Side-chain swaps in an antibody against a ribonuclease P protein

A phenylalanine on a helix, met by an antibody tyrosine, marks this site on the ribonuclease P protein component of Mesoplasma florum. The site extends over nearby strands to a pair of lysines. All structures and binding changes described here are computed, not measured.

Target: MKNKKIIKKNFEFQEIISKQEFHRNSAFVIYYSKNDKGYFRYGISVGKKLGNAVTRNKIKRQIRMMIQDQIKILPEFSYDIVIIARNRMMQNSFDQNQKELNKLVVRFLK

Starting antibody Fv: VH: QVQLVQSGAEVKKPGASVKVSCKAFGYTFTDYIMHWVRQAPGQGLEWVGWILPYSGRTNYAQKFQGRVTMTRDTSISTAYMELSRLRSDDTAVYYCARLADDHTEDSIWGQGTMVTVSS VL: DIQMTQSPSSVSASVGDRVTIACRASESIDSFLNWYQQRPGKAPQLLIYAAYALESGVPSRFSGSGSGTDFTLTINSLQPEDFATYYCQQFYTKNHTFGGGTKLEIK

Folding the sequences together gives this model.
């Protein structure tokens, strides 16, 4: 089943990032943009310098797992976000990265 | 092979306009932001602005607001930069480029287009 | 816009020397800074991505350091092909700005 809440197309990433609205910490950058779709969407960007394709896909899977509970509470929130993994996240545990990501996501809820 | 190929050198008089083209090869043109950067003779690099080829949305350095227009033709994978009301201090090499950032880690530059403004 | 200041504007050095080039941002840009090398008559080429990461094919004698507002490019044991102009460039915003450049000349 295709998940309409996931952004995959690079031109959509570029549109969101180009608006230059973001929150960041040592582990992540989150770019955001209001949408007109009536639901929350997210995309994940893992740069080539973090590793090979296998490593990057593993990181993407981990980030999806970290945000999974947050997605459940965002269905009425009409924003697109792009989550960019920073190199520092590679040095943290899953739980620590989940806490760091959660700190950024809750800023949208206010 | 990925490359950006620009139009040839131009000589213009003050008050005229110039339009430089930049054709993309070897990648999906609409997937990446296109920047324009200029360099006056013996001087440093100066960012002019960018265009998102998919939507056509633009953003210009404040110095160029009102004089620069960036466009594209997605059917031929070509970006354009037009600079109007030219002055002698607009004499420069104009580059189109994909610049590396936190999402796009590659940097790809055109060969440059010399624009000379003289009376 | 974020202002980028490079120093020195030029340096004269010999093959084998160690050279250090500085770049300062007018406000914190974290590590979102690139270094470019430009040879005469050529377009700039990306040398170092995000303050530290060498591009593919860049010799290990090049290194980058710094974060926040102060950054350094170091070339250990200069080679003849290293005589060029070097630019820093911030990508903290999409309104990218460049330093004024440092011309490295053979002594």
């Amino acid at each position: 089943m295709k998940n309409k809440k996931i952004i995959k197309k690079n031109f959509e990433f570029q549109e969101i990032i180009s608006k230059q609205e973001f929150h960041r910490n040592s582990a992540f950058v989150i770019y955001y943009s209001k949408n007109d779709k009536g639901y929350f969407r997210y995309g994940i960007s893992v740069g080539k310098k973090l590793g090979n394709a296998v490593t990057r896909n593993k990181i993407k899977r981990q980030i999806r797992m970290m945000i999974q509970d947050q997605i459940k509470i965002l269905p009425e929130f009409s924003y697109d976000i792009v989550i960019i993994a920073r190199n520092r996240m590679m040095q943290n545990s899953f739980d620590q990265n989940q806490k760091e990501l959660n700190k950024l996501v809750v800023r949208f809820l206010k | 092979q990925v490359q950006l190929v620009q139009s040839g050198a131009e000589v213009k008089k003050p008050g005229a306009s110039v339009k430089v083209s930049c054709k993309a090869f070897g990648y999906t043109f609409t997937d990446y932001i296109m920047h324009w950067v200029r360099q006056a003779p013996g001087q440093g690099l100066e960012w002019v602005g960018w265009i998102l080829p998919y939507s056509g949305r633009t953003n210009y350095a404040q110095k160029f607001q009102g004089r620069v227009t960036m466009t594209r033709d997605t059917s031929i994978s070509t970006a354009y930069m037009e600079l109007s009301r030219l002055r002698s201090d607009d004499t420069a090499v104009y580059y189109c480029a994909r610049l590396a950032d936190d999402h796009t880690e590659d940097s790809i530059w055109g060969q440059g287009t010399m624009v000379t403004v003289s009376s | 816009d974020i202002q980028m200041t490079q120093s020195p504007s030029s340096v004269s050095a010999s093959v084998g020397d160690r050279v250090t080039i500085a770049c300062r941002a007018s406000e914190s840009i974290d590590s979102f800074l690139n270094w470019y090398q430009q040879r005469p008559g050529k377009a700039p080429q990306l040398l170092i991505y995000a303050a530290y990461a060498l591009e593919s094919g860049v010799p290990s004698r090049f290194s980058g350091s710094g974060s926040g507002t102060d950054f350094t490019l170091t070339i250990n044991s200069l080679q003849p092909e290293d005589f060029a102009t070097y630019y820093c460039q911030q990508f903290y915003t999409k309104n990218h700005t460049f330093g004024g450049g440092t011309k490295l000349e053979i002594k």

Antibody residues carry HC (heavy chain) or LC (light chain), and unprefixed residues are the target's. Numbering is sequential along each chain. Each mutant is compared with the parent sequence, the best design so far.

1. Problem: Should HC L52V go into the affinity-maturation round? Solution: No; it is predicted to undermine binding. In CDR-H2, leucine rests against Q14 and E15 on the target's helix. Valine keeps only E15, perhaps because it is too short to span both.

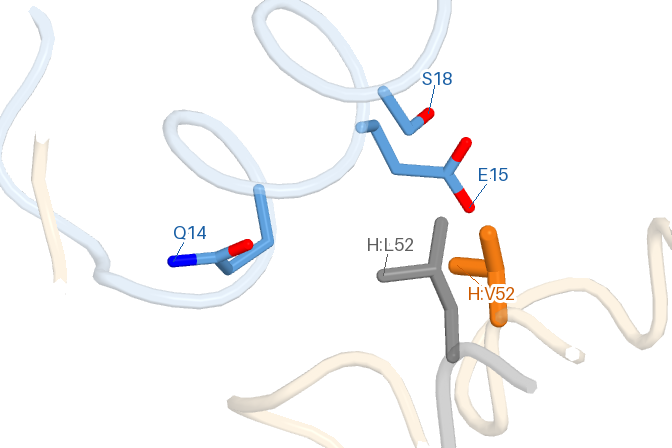
HC L52V beside Q14, E15 and S18, with the old side chain gray, the new one orange and target residues blue. Throughout, dashed lines are the polar contacts of just the one model drawn; the text follows the consensus of the predictions, so the two can differ.

2. Problem: Does binding get worse or better with HC T30I + HC I33V + LC A53S? Solution: Slightly worse, by prediction. The two CDR-H1 swaps make closer contact with F11 and Q14, respectively, while the CDR-L2 serine only grazes K49, where alanine sat snugly. HC E105 also loses its hold on K49, so losses there may outweigh the gains.

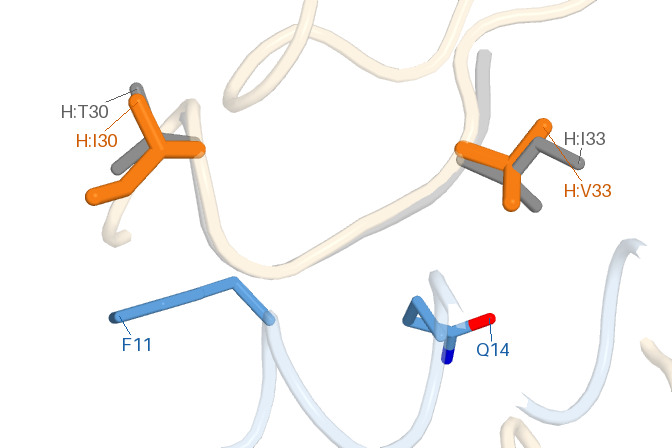
HC T30I + HC I33V with F11 and Q14.

3. Problem: If I order HC L52V + HC E105D + LC E55Y, will it bind better or worse than the parent sequence? Solution: Worse; predicted binding drops. The antibody shifts, putting the valine against S18. The CDR-H3 aspartate forms a salt bridge with K49, but the uncharged tyrosine forfeits the one LC E55 made. No single swap can be blamed.

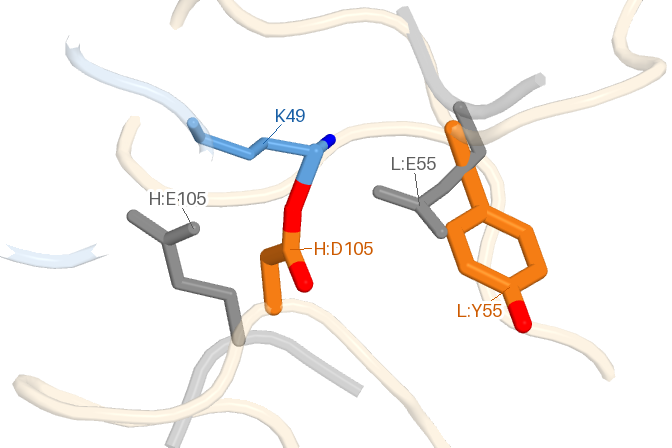
HC E105D + LC E55Y near K49, with the old binder overlaid on the new pose.

4. Problem: Is HC Y54F + HC D106W + LC F32I likely to gain or lose affinity? Solution: Neither; computed affinity roughly holds. Phenylalanine preserves the ring contact with F11, and tryptophan reaches K48 where aspartate had no stable partner. The CDR-L1 isoleucine keeps R24 but trades R86 for F22.

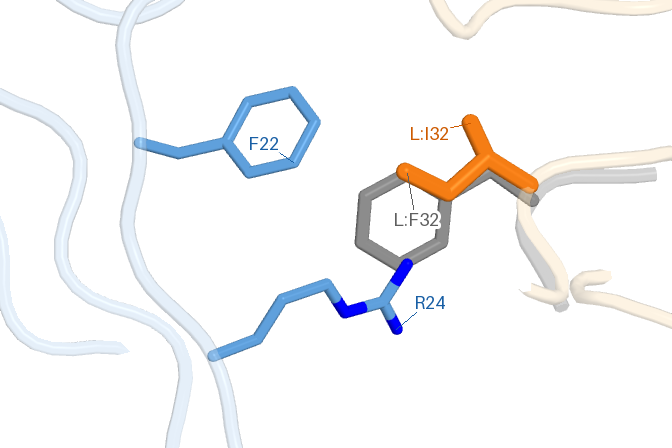
LC F32I beside F22 and R24, with the old binder overlaid on the new pose.

5. Problem: Does HC S55N strengthen or weaken the complex? Solution: It greatly weakens the modelled complex. Serine hydrogen-bonds to E15, whereas asparagine bonds to S18 in a shifted pose that parts HC D31 from N10 and HC W50 from S18. The larger amide may not fit the original arrangement.

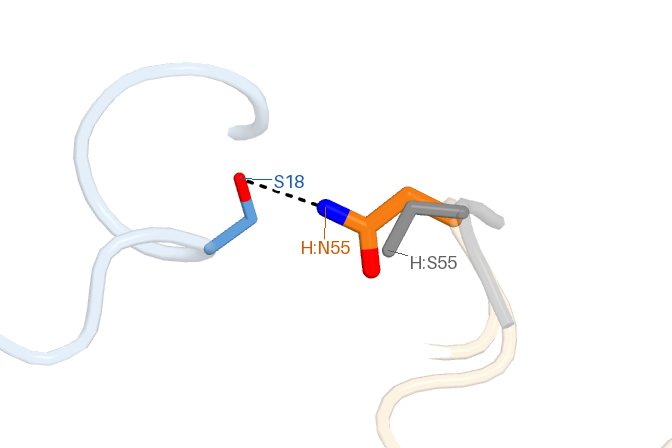
HC S55N beside S18, with the old binder overlaid on the new pose.

6. Problem: Should HC Y54L go into the maturation round? Solution: No; predicted binding falls steeply. Tyrosine lies against F11, but leucine settles on E15 and S18 as the antibody moves. The pairing of aromatic rings may help hold CDR-H2 in place along the helix.

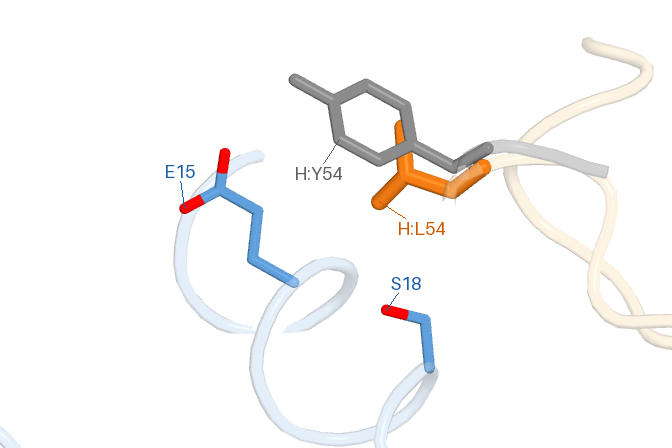
HC Y54L beside E15 and S18, with the old binder overlaid on the new pose.

7. Problem: Is binding worse or better with HC L52H + HC Y54M + HC S55H? Solution: Most likely neither, the prediction says. The pose shifts: HC H52 meets S18, and methionine leaves F11 for Q14, E15 and S18. HC H55 hydrogen-bonds to E15 and S18 and touches K19. These contacts may compensate for the lost ring.

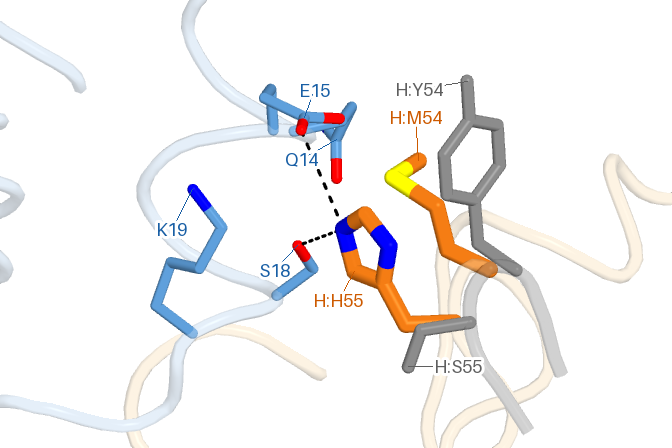
HC Y54M + HC S55H among Q14, E15, S18 and K19, with the old binder overlaid on the new pose.

8. Problem: Before I order HC N59H + HC H103I + LC Y92D, does it bind better or worse than the parent sequence? Solution: Neither; predicted binding is about the same. Isoleucine gives up hydrogen bonds to N10 and S45 but nestles among F13, Q14 and I17. The CDR-L3 aspartate exchanges packing against F22 and R24 for a salt bridge to R24, and HC H59 loses a faint Q20 contact. The trades seem to cancel.

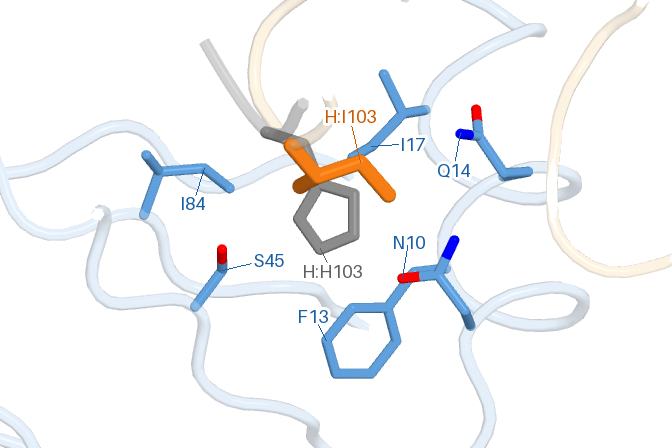
HC H103I among N10, F13, Q14, I17 and S45.

9. Problem: Is HC Y54N likely to gain or lose affinity? Solution: It is expected to lose a great deal. Asparagine hydrogen-bonds to E15, but the F11 contact disappears and the pose shifts. A small polar group apparently cannot replace the ring unaided, any more than leucine can.

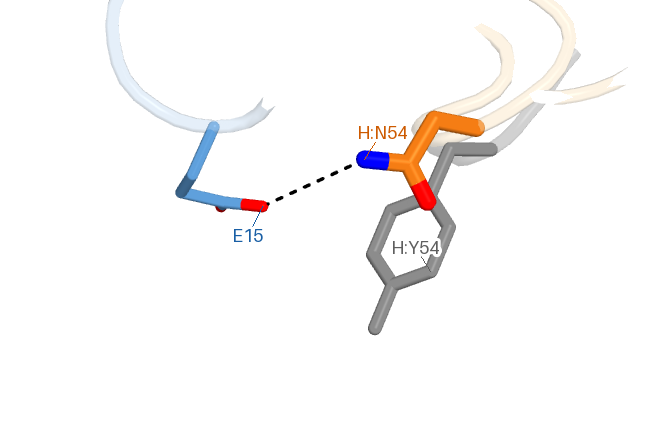
HC Y54N beside E15, with the old binder overlaid on the new pose.

10. Problem: Does HC L52V + HC H103R + HC E105D strengthen or weaken the complex? Solution: Neither, as modelled. In an altered pose, valine meets S18, arginine retains only I17 among histidine's partners, and aspartate pairs with the charge of K49. The contacts do not explain why the losses cost so little.

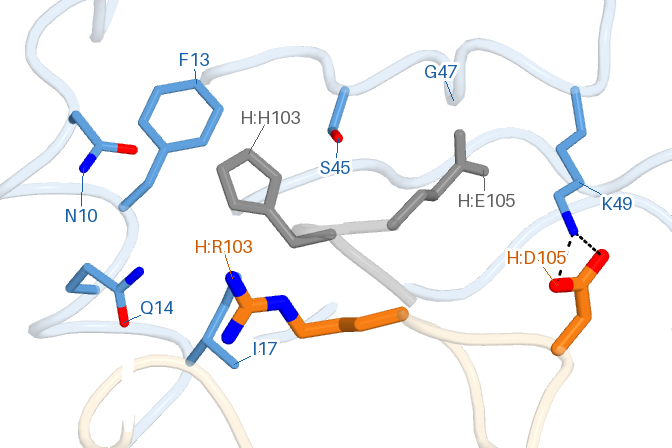
HC H103R + HC E105D with N10, F13, I17, S45 and K49.

11. Problem: Does HC H103Y + HC T104P + HC E105D belong in the maturation round? Solution: No; it is expected to undermine binding. Tyrosine keeps the S45 hydrogen bond but leaves N10, F13 and I17. Proline loses threonine's bond to Q14 and, like the aspartate, contacts the stretch around K49. With the pose shifted, CDR-H3 may surrender too much of its grip around Q14.

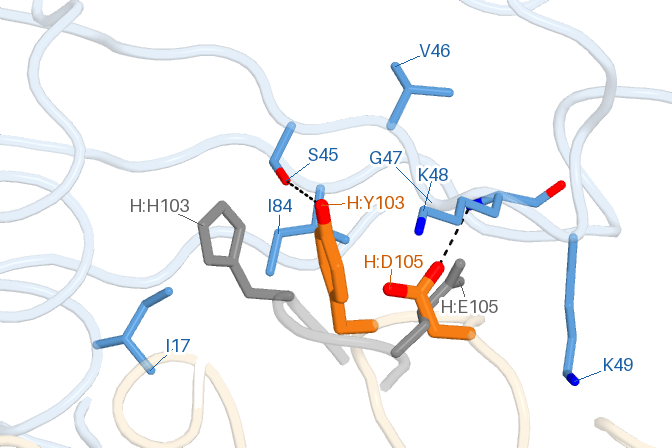
HC H103Y + HC E105D with I17, S45, G47, K48, K49 and I84.

12. Problem: Does binding get worse or better with HC E105D alone? Solution: Better, by prediction, and the swap joins the parent sequence. Aspartate keeps the hydrogen bonds to the K48 and K49 backbone, adds packing against K48, and bonds to K49 through its own backbone. The shorter acid may draw the loop closer.

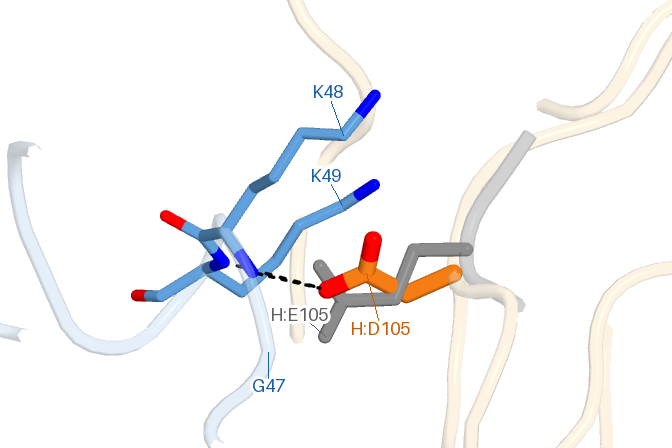
HC E105D beside G47, K48 and K49.

13. Problem: If I order HC T30I, will it bind better or worse than the parent sequence? Solution: Slightly better, as computed, so it is carried forward. Isoleucine is more hydrophobic than threonine, which could suit F11, but both only brush that ring, and the contacts leave the gain unexplained.

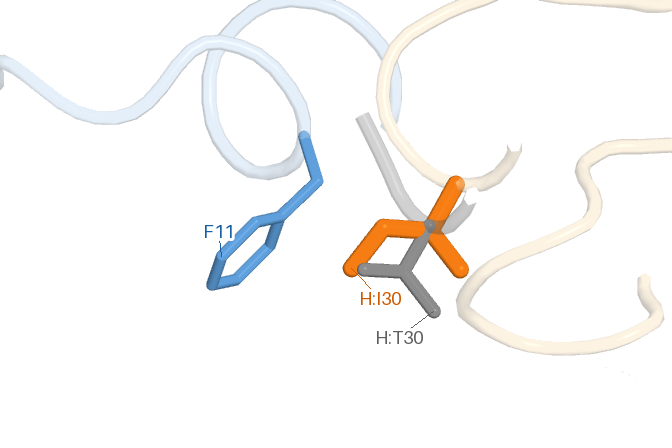
HC T30I near F11.

14. Problem: Is HC L52V likely to gain or lose affinity in the updated parent sequence? Solution: It is predicted to lose heavily. Leucine here spans Q14, E15 and S18, while valine holds only S18. The antibody shifts and HC D31 releases N10, suggesting that leucine's reach helps steady the pose.

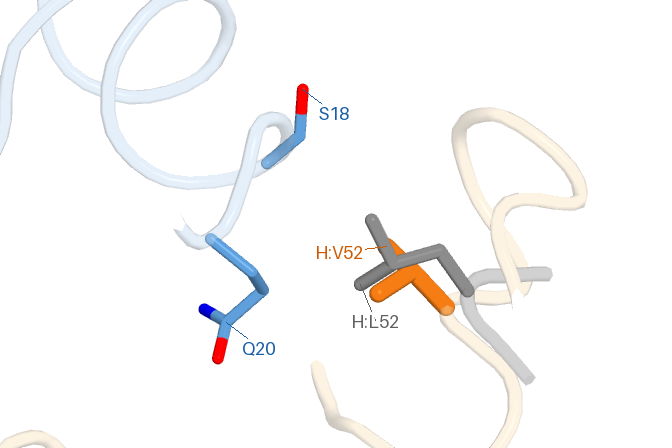
HC L52V near S18 and Q20, with the old binder overlaid on the new pose.

15. Problem: Does HC D105Y strengthen or weaken the complex? Solution: It is predicted to do neither. Tyrosine still lies against G47 and K48, and its new hydrogen bond to S45 may offset those lost to K48 and K49. A negative charge seems dispensable here.

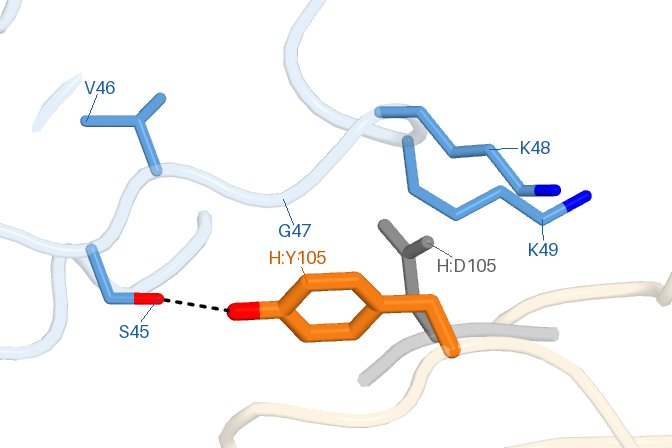
HC D105Y beside S45, G47, K48 and K49.

16. Problem: Should HC D102L + HC D105E + LC A53S go into the maturation round? Solution: Yes; it boosts predicted binding and becomes the parent sequence. In CDR-H3, leucine gives up aspartate's Y31 contacts, including a hydrogen bond, and rests on V29 and I84, a hydrophobic patch that plausibly suits it better. The restored glutamate forms a salt bridge with K49, which serine, like alanine, only skims. Credit belongs to the three swaps together.

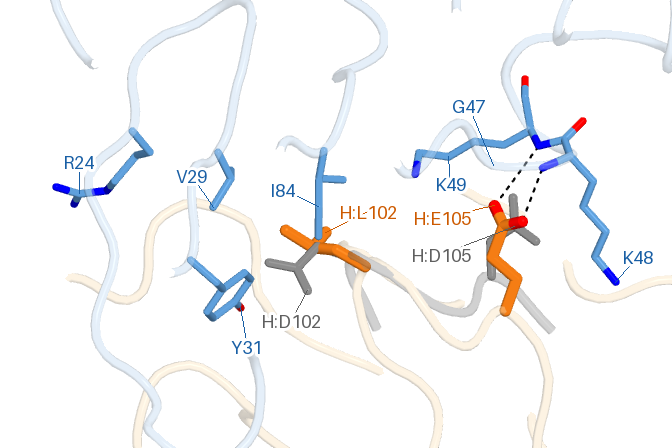
HC D102L + HC D105E with V29, Y31, I84, K48 and K49.

Mutant 16 is the best design, with far better predicted binding than the start. Its net swaps are HC T30I + HC D102L + LC A53S.

Final antibody Fv: VH: QVQLVQSGAEVKKPGASVKVSCKAFGYTFIDYIMHWVRQAPGQGLEWVGWILPYSGRTNYAQKFQGRVTMTRDTSISTAYMELSRLRSDDTAVYYCARLADLHTEDSIWGQGTMVTVSS VL: DIQMTQSPSSVSASVGDRVTIACRASESIDSFLNWYQQRPGKAPQLLIYAAYSLESGVPSRFSGSGSGTDFTLTINSLQPEDFATYYCQQFYTKNHTFGGGTKLEIK

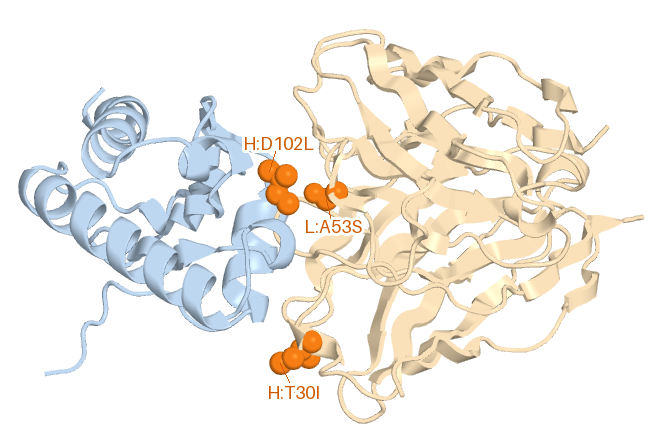
The final complex, with the target pale blue, the binder pale orange and side chains that differ from the start as orange spheres.

Along the target's helix, the predictions favor an aromatic ring at HC 54 against F11, leucine at HC 52 across Q14, E15 and S18, and a small serine at HC 55 bonding to E15, with a slight preference for isoleucine at HC 30. HC H103 and HC T104 add hydrogen bonds to N10, S45 and Q14, although the histidine is replaceable in some combinations.

On the strands, the favored combination sets hydrophobic HC L102 against V29 and I84, and the rings of LC F32 and LC Y92 against F22. Acids meet the basic residues: LC D30 pairs with R24 and R86, LC E55 with K48, and HC E105 with K49. At HC 105, aspartate outranks glutamate when swapped alone, and tyrosine roughly matches aspartate. The predictions argue most strongly against lone swaps that shorten HC L52, remove the ring of HC Y54 or enlarge HC S55 to asparagine, all of which tend to displace the antibody along the helix.